Sequence changes in a nanobody modelled against holo-[acyl-carrier-protein] synthase

The surface covered by the binder consisted of short helices and their connecting loops, where leucines lay among acidic, basic and uncharged polar side chains. It belonged to holo-[acyl-carrier-protein] synthase from Chloroflexota, and the binder was a nanobody of 119 residues. All structures and outcomes were computed, with the effect of each change inferred from a predicted complex rather than measured.

Target sequence: MKIASGVDLVEIERFESALSRHGNRLLERVFTTAELEEAGNHPASLAARFAAKEAVAKALGTGIGPVSWREIEIRRGSARQPLLSLHGAAAQLSADLGLVHWSISLSHSQETAVAVAFAVGD

Starting nanobody: QVQLVESGGGLVQAGGTLKLSCAASGSISSISVLAWYRQAPGKQRELVASIGQSGYTEYADSVKGRFTISKDNAENTLYLRMNSLKPEDTAVYYCKARKWKNLRFYSYWGQGTQVTVSS

Co-folded model of the target and the binder:
Amino acid sequence: MKIASGVDLVEIERFESALSRHGNRLLERVFTTAELEEAGNHPASLAARFAAKEAVAKALGTGIGPVSWREIEIRRGSARQPLLSLHGAAAQLSADLGLVHWSISLSHSQETAVAVAFAVGD
Amino acid sequence: QVQLVESGGGLVQAGGTLKLSCAASGSISSISVLAWYRQAPGKQRELVASIGQSGYTEYADSVKGRFTISKDNAENTLYLRMNSLKPEDTAVYYCKARKWKNLRFYSYWGQGTQVTVSS
């Protein structure tokens, strides 16, 4: 049985400053249209998704670079649970590593967003 | 404020082609996301395709390979070319613009255009 994990913390104020400075370029580079729709007008929700993408990339062992931000898509399920969808190089890498089942969790306070990612395979 | 007006809908037989247009009242070059949504009778509105400010596109799995989203910044118009239409594509199609400003999204919707695909 193979197990991988990753965790990431994002300071919401710094994330908001980056949004203010870079605006739409940052949003377009990092998030899918569905992610932006689901996060609404809540910068903390975007920060949590940003942390989740970093956590998944750490669990894959590469960080962002060999896999891109948009290839790690964080959606919201019908029970409000975060759902991971991997695409492109991220999906291929997950398959190559034999990581079959993923679980992610996101949370935030007023100041910090955090995300954890776990993956298991046979 | 951005006003959006859809056109190009109609009745078409399965396998056919339609091109939808969405004319904007102002410049679309600064719009963060332009998108087509659709709503079939009794169903929730769903994203069909989107195009970002840089031209990056996304498609719903149900339409990949059949639909093409595009925009013309000079004409302030968003397009959806729909090929190989199926009866399940029958819906009201809505144009949406989403603008990022002051750490906030502002959304603008058109009134919709009906697409009906007969078997």
């Amino acid at each position: 049985m193979k197990i991988a994990s990753g965790v990431d913390l994002v300071e919401i104020e710094r994330f908001e400053s980056a949004l203010s400075r870079h605006g739409n370029r940052l949003l377009e580079r990092v998030f899918t249209t569905a992610e932006l729709e689901e996060a609404g007008n809540h910068p903390a929700s975007l920060a949590a998704r940003f942390a989740a993408k970093e956590a998944v990339a750490k669990a894959l062992g590469t960080g962002i670079g060999p896999v891109s931000w948009r290839e790690i898509e964080i959606r919201r399920g019908s029970a409000r649970q975060p759902l991971l969808s991997l695409h492109g190089a991220a999906a291929q890498l997950s398959a190559d590593l034999g990581l079959v089942h993923w679980s992610i969790s996101l949370s935030h306070s007023q100041e910090t967003a955090v995300a954890v990612a776990f993956a298991v395979g046979d | 404020q951005v006003q959006l007006v859809e056109s190009g809908g109609g009745l078409v037989q399965a396998g056919g082609t339609l091109k939808l247009s969405c004319a904007a009242s102002g410049s679309i070059s600064s719009i963060s996301v332009l998108a087509w949504y659709r709503q079939a009778p009794g169903k929730q509105r769903e994203l069909v395709a989107s195009i970002g400010q840089s031209g990056y596109t996304e498609y719903a799995d149900s339409v990949k390979g059949r639909f093409t989203i595009s925009k013309d910044n000079a004409e302030n118009t968003l397009y959806l070319r729909m090929n190989s239409l199926k009866p399940e594509d029958t819906a009201v199609y809505y144009c949406k613009a989403r603008k990022w400003k002051n750490l906030r999204f502002y959304s603008y919707w058109g009134q919709g255009t009906q697409v009906t695909v007969s078997s």

Residues were numbered sequentially along each chain, without an antibody numbering scheme. Each variant was made from the best design so far, called the parent, and compared with it.

Evaluation of G55->R, in CDR2, suggested much poorer binding. The glycine had only grazed target E28, and with arginine the complex could not be placed with confidence, leaving no reliable contacts to interpret. Glycine permits backbone angles that other residues disfavor, so the loop may have depended on it. The change was discarded.

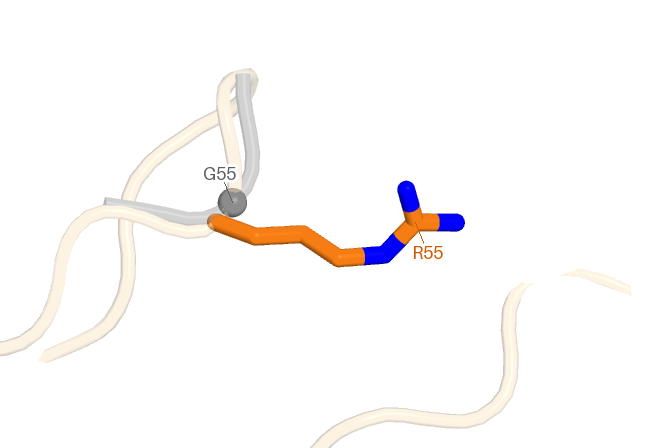
Close-up of G55->R, with no target residue near enough to draw; close-ups show the old side chain in gray, the new one in orange and target residues in blue. The close-ups each come from a single predicted structure, whose polar contacts are dashed; a bond that most other predictions lack is treated as absent in the text.

The variant combining V33->I in CDR1 with S107->D in CDR3 was classified as affinity-enhancing in the prediction. The valine had only brushed target T33 and L36, whereas isoleucine, longer by one carbon, rested against T33. Neither serine nor aspartate at binder position 107 contacted the target consistently. Closer packing was a plausible explanation, although the two changes were not separated. Both entered the parent.

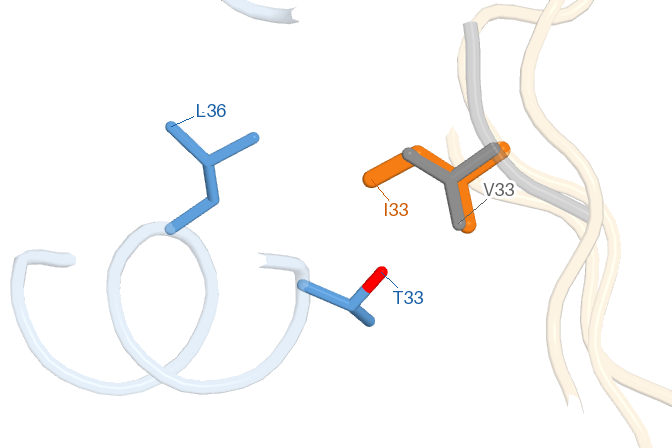
Close-up of V33->I with target T33 and L36.

I33->L was judged a loss for predicted binding. Leucine still lay against target T33, but binder S32 exchanged its hydrogen bond to target N24 for one involving backbone, and binder R98 stopped packing against target E37. The two isomers branch at different carbons, so the shape of the side chain probably mattered to its neighbors. Isoleucine was retained.

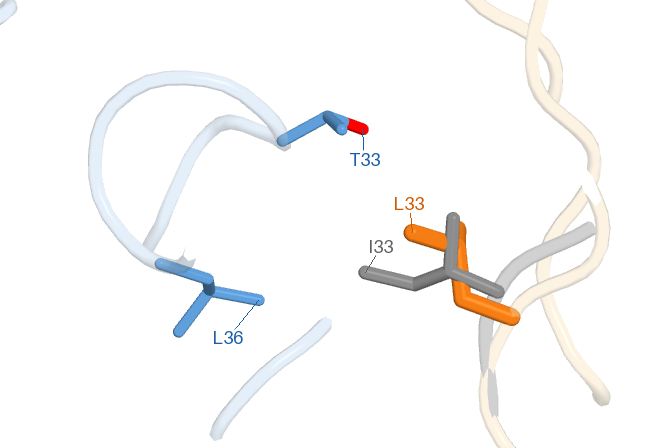
Close-up of I33->L with target T33 and L36.

The W100->M variant, altered in CDR3, was predicted to be a stronger binder than its parent. Tryptophan had covered target L19, G23 and L27, while methionine covered G23, L27 and P43. Binder S30 gained a backbone hydrogen bond to target N24, and binder I33 and Q53 settled against target L36 and N24, respectively. In exchange, binder R98 lost packing with target E37, and binder F105 lost its contact with target L36 and a backbone hydrogen bond to target N41. A flexible nonpolar chain may have fitted this patch more easily than a rigid indole, letting the other loops sit closer. M100 was carried forward.

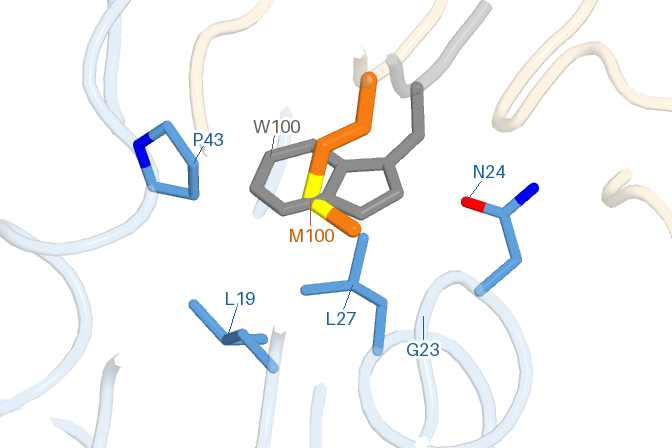
Close-up of W100->M with target L19, G23, N24, L27 and P43.

As a result of Y56->R, in CDR2, predicted affinity was neither appreciably gained nor lost. In this parent the tyrosine made only glancing contact with target E28. Arginine lay against target R70, which added contact but brought like charges together, and the two effects may have offset each other. The parent was kept.

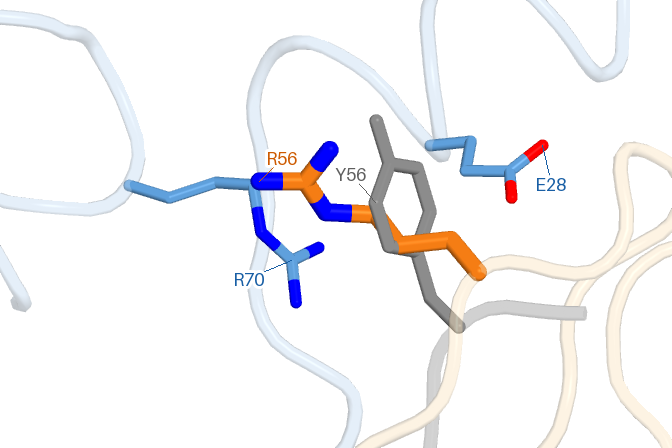
Close-up of Y56->R with target E28 and R70.

When F105->L, in CDR3, was assessed, the variant was predicted to bind far less strongly than the parent. Phenylalanine had reached target L27, N41 and P43. Leucine kept the contact and main-chain hydrogen bond with N41 but reached neither of the others, and binder M100 also left L27. Among other shifts, binder E58 came near the like-charged target E73. The broad ring appeared to hold together a nonpolar cluster that leucine was too small to complete, and F105 stayed.

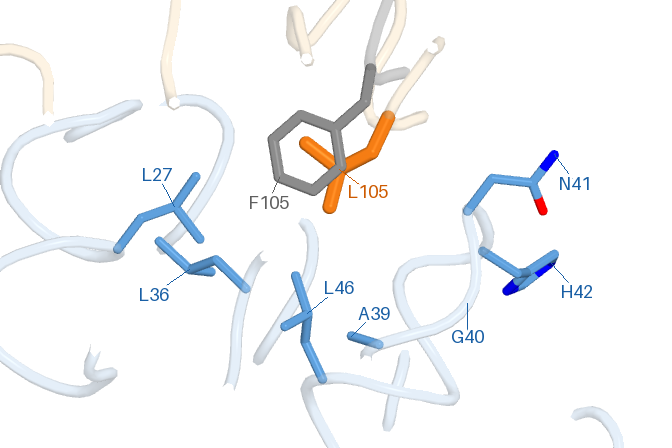
Close-up of F105->L with target L27, L36, A39, G40, N41, H42 and L46.

Modelling of K96->Y, in CDR3, pointed to much weaker binding. Lysine had formed a salt bridge with target E37, whereas tyrosine merely leaned against that residue. A new contact between binder F105 and target L46 did not compensate. The likely cost was the removal of a positive partner from a carboxylate lying within the interface. The change was rejected.

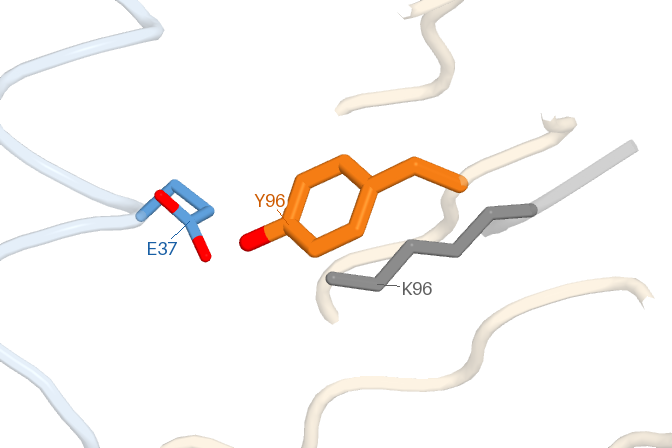
Close-up of K96->Y with target E37.

The CDR2 change S50->T was classed as roughly neutral for computed affinity. Both residues touched target T33 and hydrogen bonded to it, consistent with their shared hydroxyl. Binder I33 shifted from target T33 to E37, and a few hydrogen bonds to the target backbone were rearranged. The extra methyl group seemed tolerated without benefit, so serine remained.

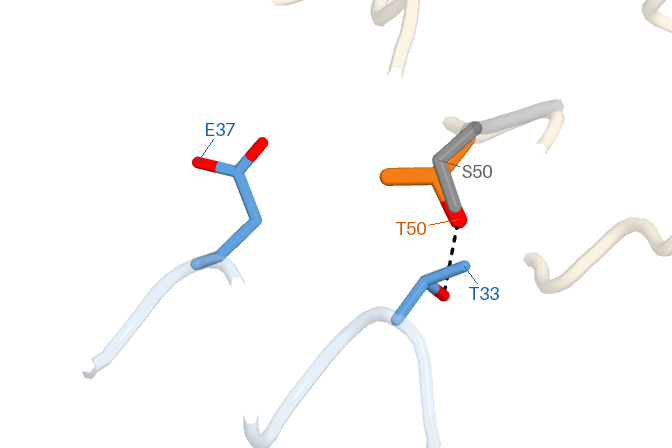
Close-up of S50->T with target T33 and E37.

G52->F, also in CDR2, counted as a win for predicted binding. Glycine had scarcely reached target E28, but the phenyl ring lay against it. Binder Y37 gained packing with target E37, binder M100 reached target L19, and binder F105 gained a backbone hydrogen bond to target N41. Backbone hydrogen bonds from binder Q53 and S54 to target E28, and from binder R98 to target G40, were lost. Glutamate has nonpolar carbons beneath its charged tip, and filling the space beside them probably outweighed these losses. This variant became the parent.

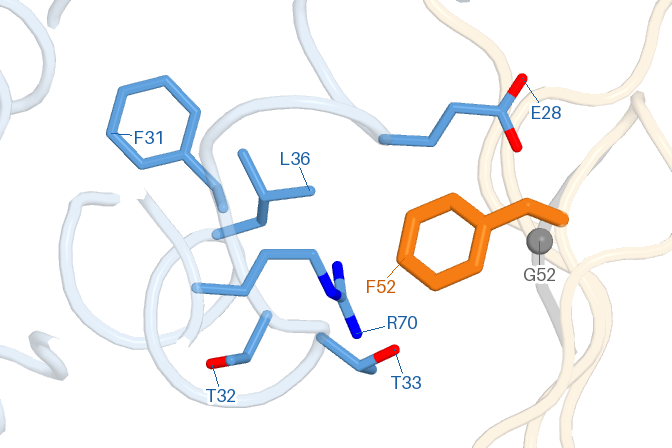
Close-up of G52->F with target E28, F31, T32, T33, L36 and R70.

The R104->K variant, altered in CDR3, was expected to be about as strong a binder as the parent. Arginine had rested on target N41, while lysine kept the charge but hardly touched it. That contact apparently contributed little, and the change was not adopted.

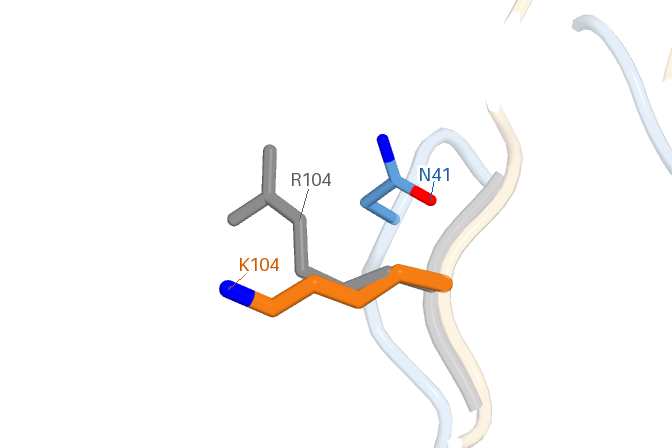
Close-up of R104->K with target N41.

With Q53->N and E58->Q together in CDR2, predicted affinity fell. The shorter asparagine stayed against target N24 but lost the hydrogen bond to it. Glutamine at binder position 58 preserved the contact with target T32 and the hydrogen bonds to target T33, but being uncharged it could not form the salt bridge with target R70. Smaller contacts were gained and lost elsewhere. The missing charge pair was a reasonable suspect, though neither change was tested alone. Both were dropped.

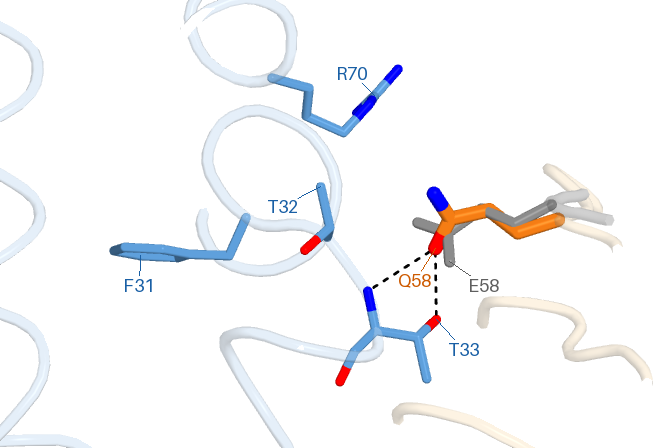
Close-up of E58->Q with target F31, T32, T33 and R70.

Assessed for binding, the R104->T variant was predicted to perform about as well as the parent. Threonine only skimmed target N41 and P43, giving up the arginine's firmer contact with N41, and binder S54 regained a backbone hydrogen bond to target E28. Together with the lysine result, this suggested that neither length nor positive charge was needed here. The parent was unchanged.

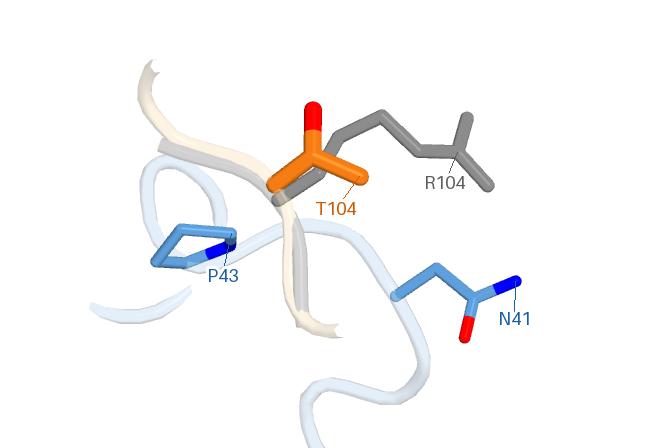
Close-up of R104->T with target N41 and P43.

Calculations on S30->T in CDR1 with Q53->H in CDR2 suggested essentially unchanged binding. Threonine kept the backbone hydrogen bond to target N24, while histidine touched N24 without the glutamine's hydrogen bond. Among other rearrangements, binder F52 replaced binder I33 against target T33. The hydrogen bond from position 53 thus seemed dispensable, which indirectly implicated E58->Q in the earlier decline. Neither change was kept.

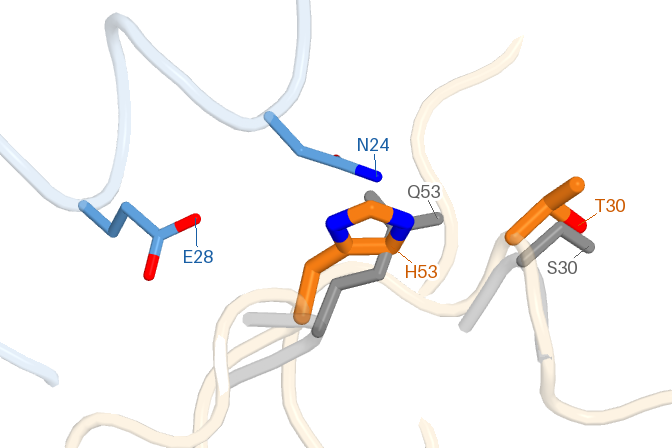
Close-up of Q53->H and S30->T with target N24 and E28.

The CDR2 pair S50->R and S54->A was classified as strongly affinity-reducing in the model. The serines had hydrogen bonded to target T33 and E28, respectively. The nanobody now adopted a different pose, with the arginine near the like-charged target R21 and the alanine against target E13. Arginine may have been too large for a site that accepted serine and threonine, but the loss of the hydroxyl at position 54 could also have contributed. Both serines were retained.

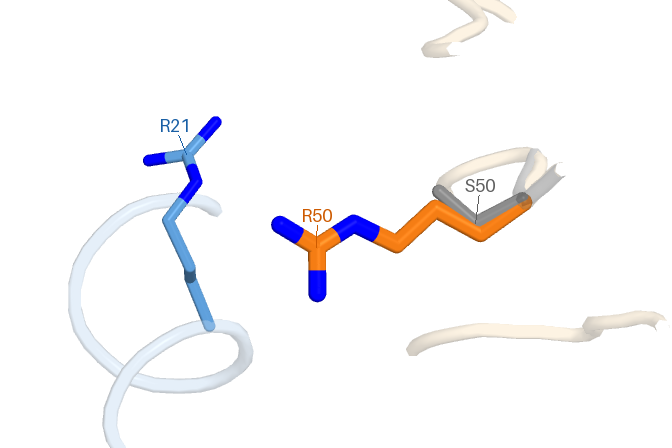
Close-up of S50->R with target R21, with the old binder laid onto the new pose.

F52->P was rated a heavy loss for predicted binding. Proline still touched target E28, but binder Y56 lost a hydrogen bond to target R70 and binder F105 lost its backbone hydrogen bond to target N41, with minor gains elsewhere. These contacts did not fully explain the size of the effect. Proline offers less surface than phenylalanine and restricts the backbone, which may have strained CDR2. Phenylalanine was kept.

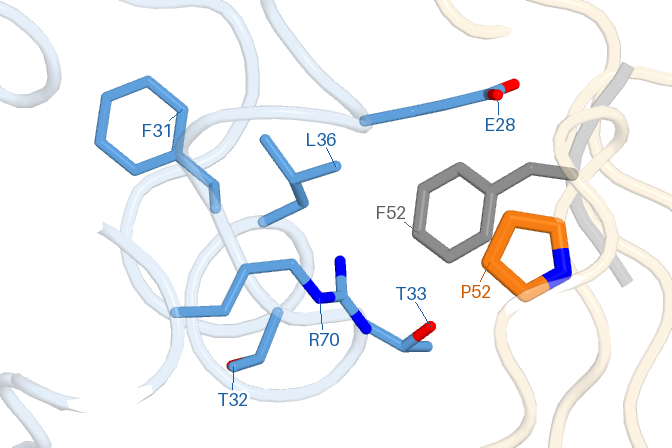
Close-up of F52->P with target E28, F31, T32, T33, L36 and R70.

The Q53->D variant was predicted to be neither clearly stronger nor weaker than the parent. Aspartate, like glutamine, lay against target N24 and hydrogen bonded to it, and binder S54 gained a backbone hydrogen bond to target E28. The position appeared to accept polar side chains of differing length and charge. The change was not taken up.

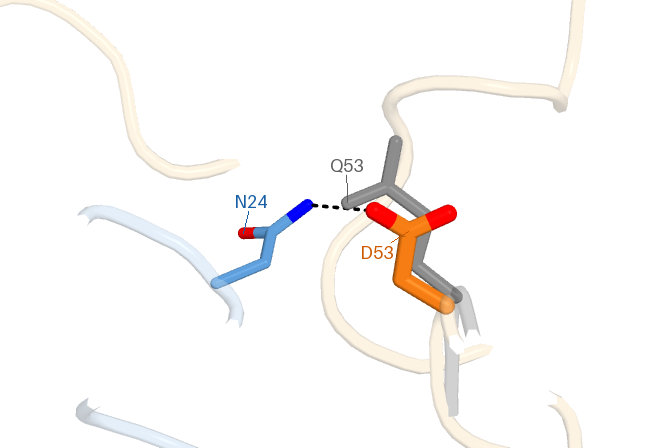
Close-up of Q53->D with target N24.

The best design overall carried V33->I, G52->F, W100->M and S107->D. Its predicted binding was far better than that of the starting nanobody, and its interface was modelled with confidence.

Final nanobody: QVQLVESGGGLVQAGGTLKLSCAASGSISSISILAWYRQAPGKQRELVASIFQSGYTEYADSVKGRFTISKDNAENTLYLRMNSLKPEDTAVYYCKARKMKNLRFYDYWGQGTQVTVSS

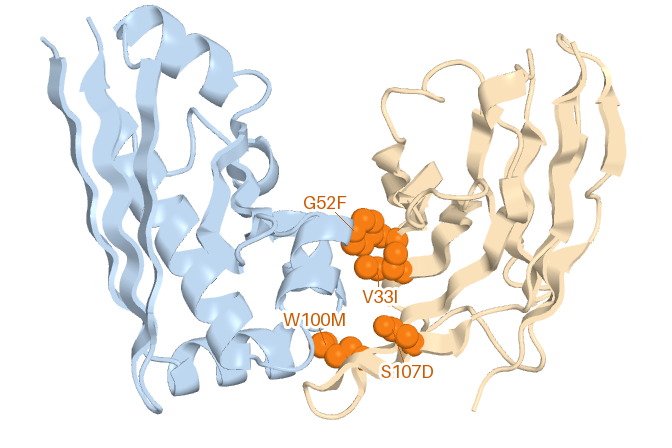
The whole final complex, with the target in pale blue, the binder in pale orange and side chains differing from the start as orange spheres.

Taken together, the predictions favored well-fitted nonpolar side chains supported by complementary charges. On the target patch formed by L19, G23, L27, L36 and L46, they preferred flexible methionine at binder position 100 and an aromatic ring at 105. They also favored phenylalanine at 52 against target E28 and isoleucine at 33 against target T33, with a small hydroxyl side chain at 50 beside that threonine. Target E37 was best served by lysine at binder position 96 and, less certainly, target R70 by glutamate at 58. Binder positions 30, 53, 56 and 104 tolerated some variation without gain. The predictions argued against leucine at 33 or 105, proline at 52, arginine in place of glycine at 55, tyrosine at 96, and replacing the serines at 50 and 54 together with arginine and alanine.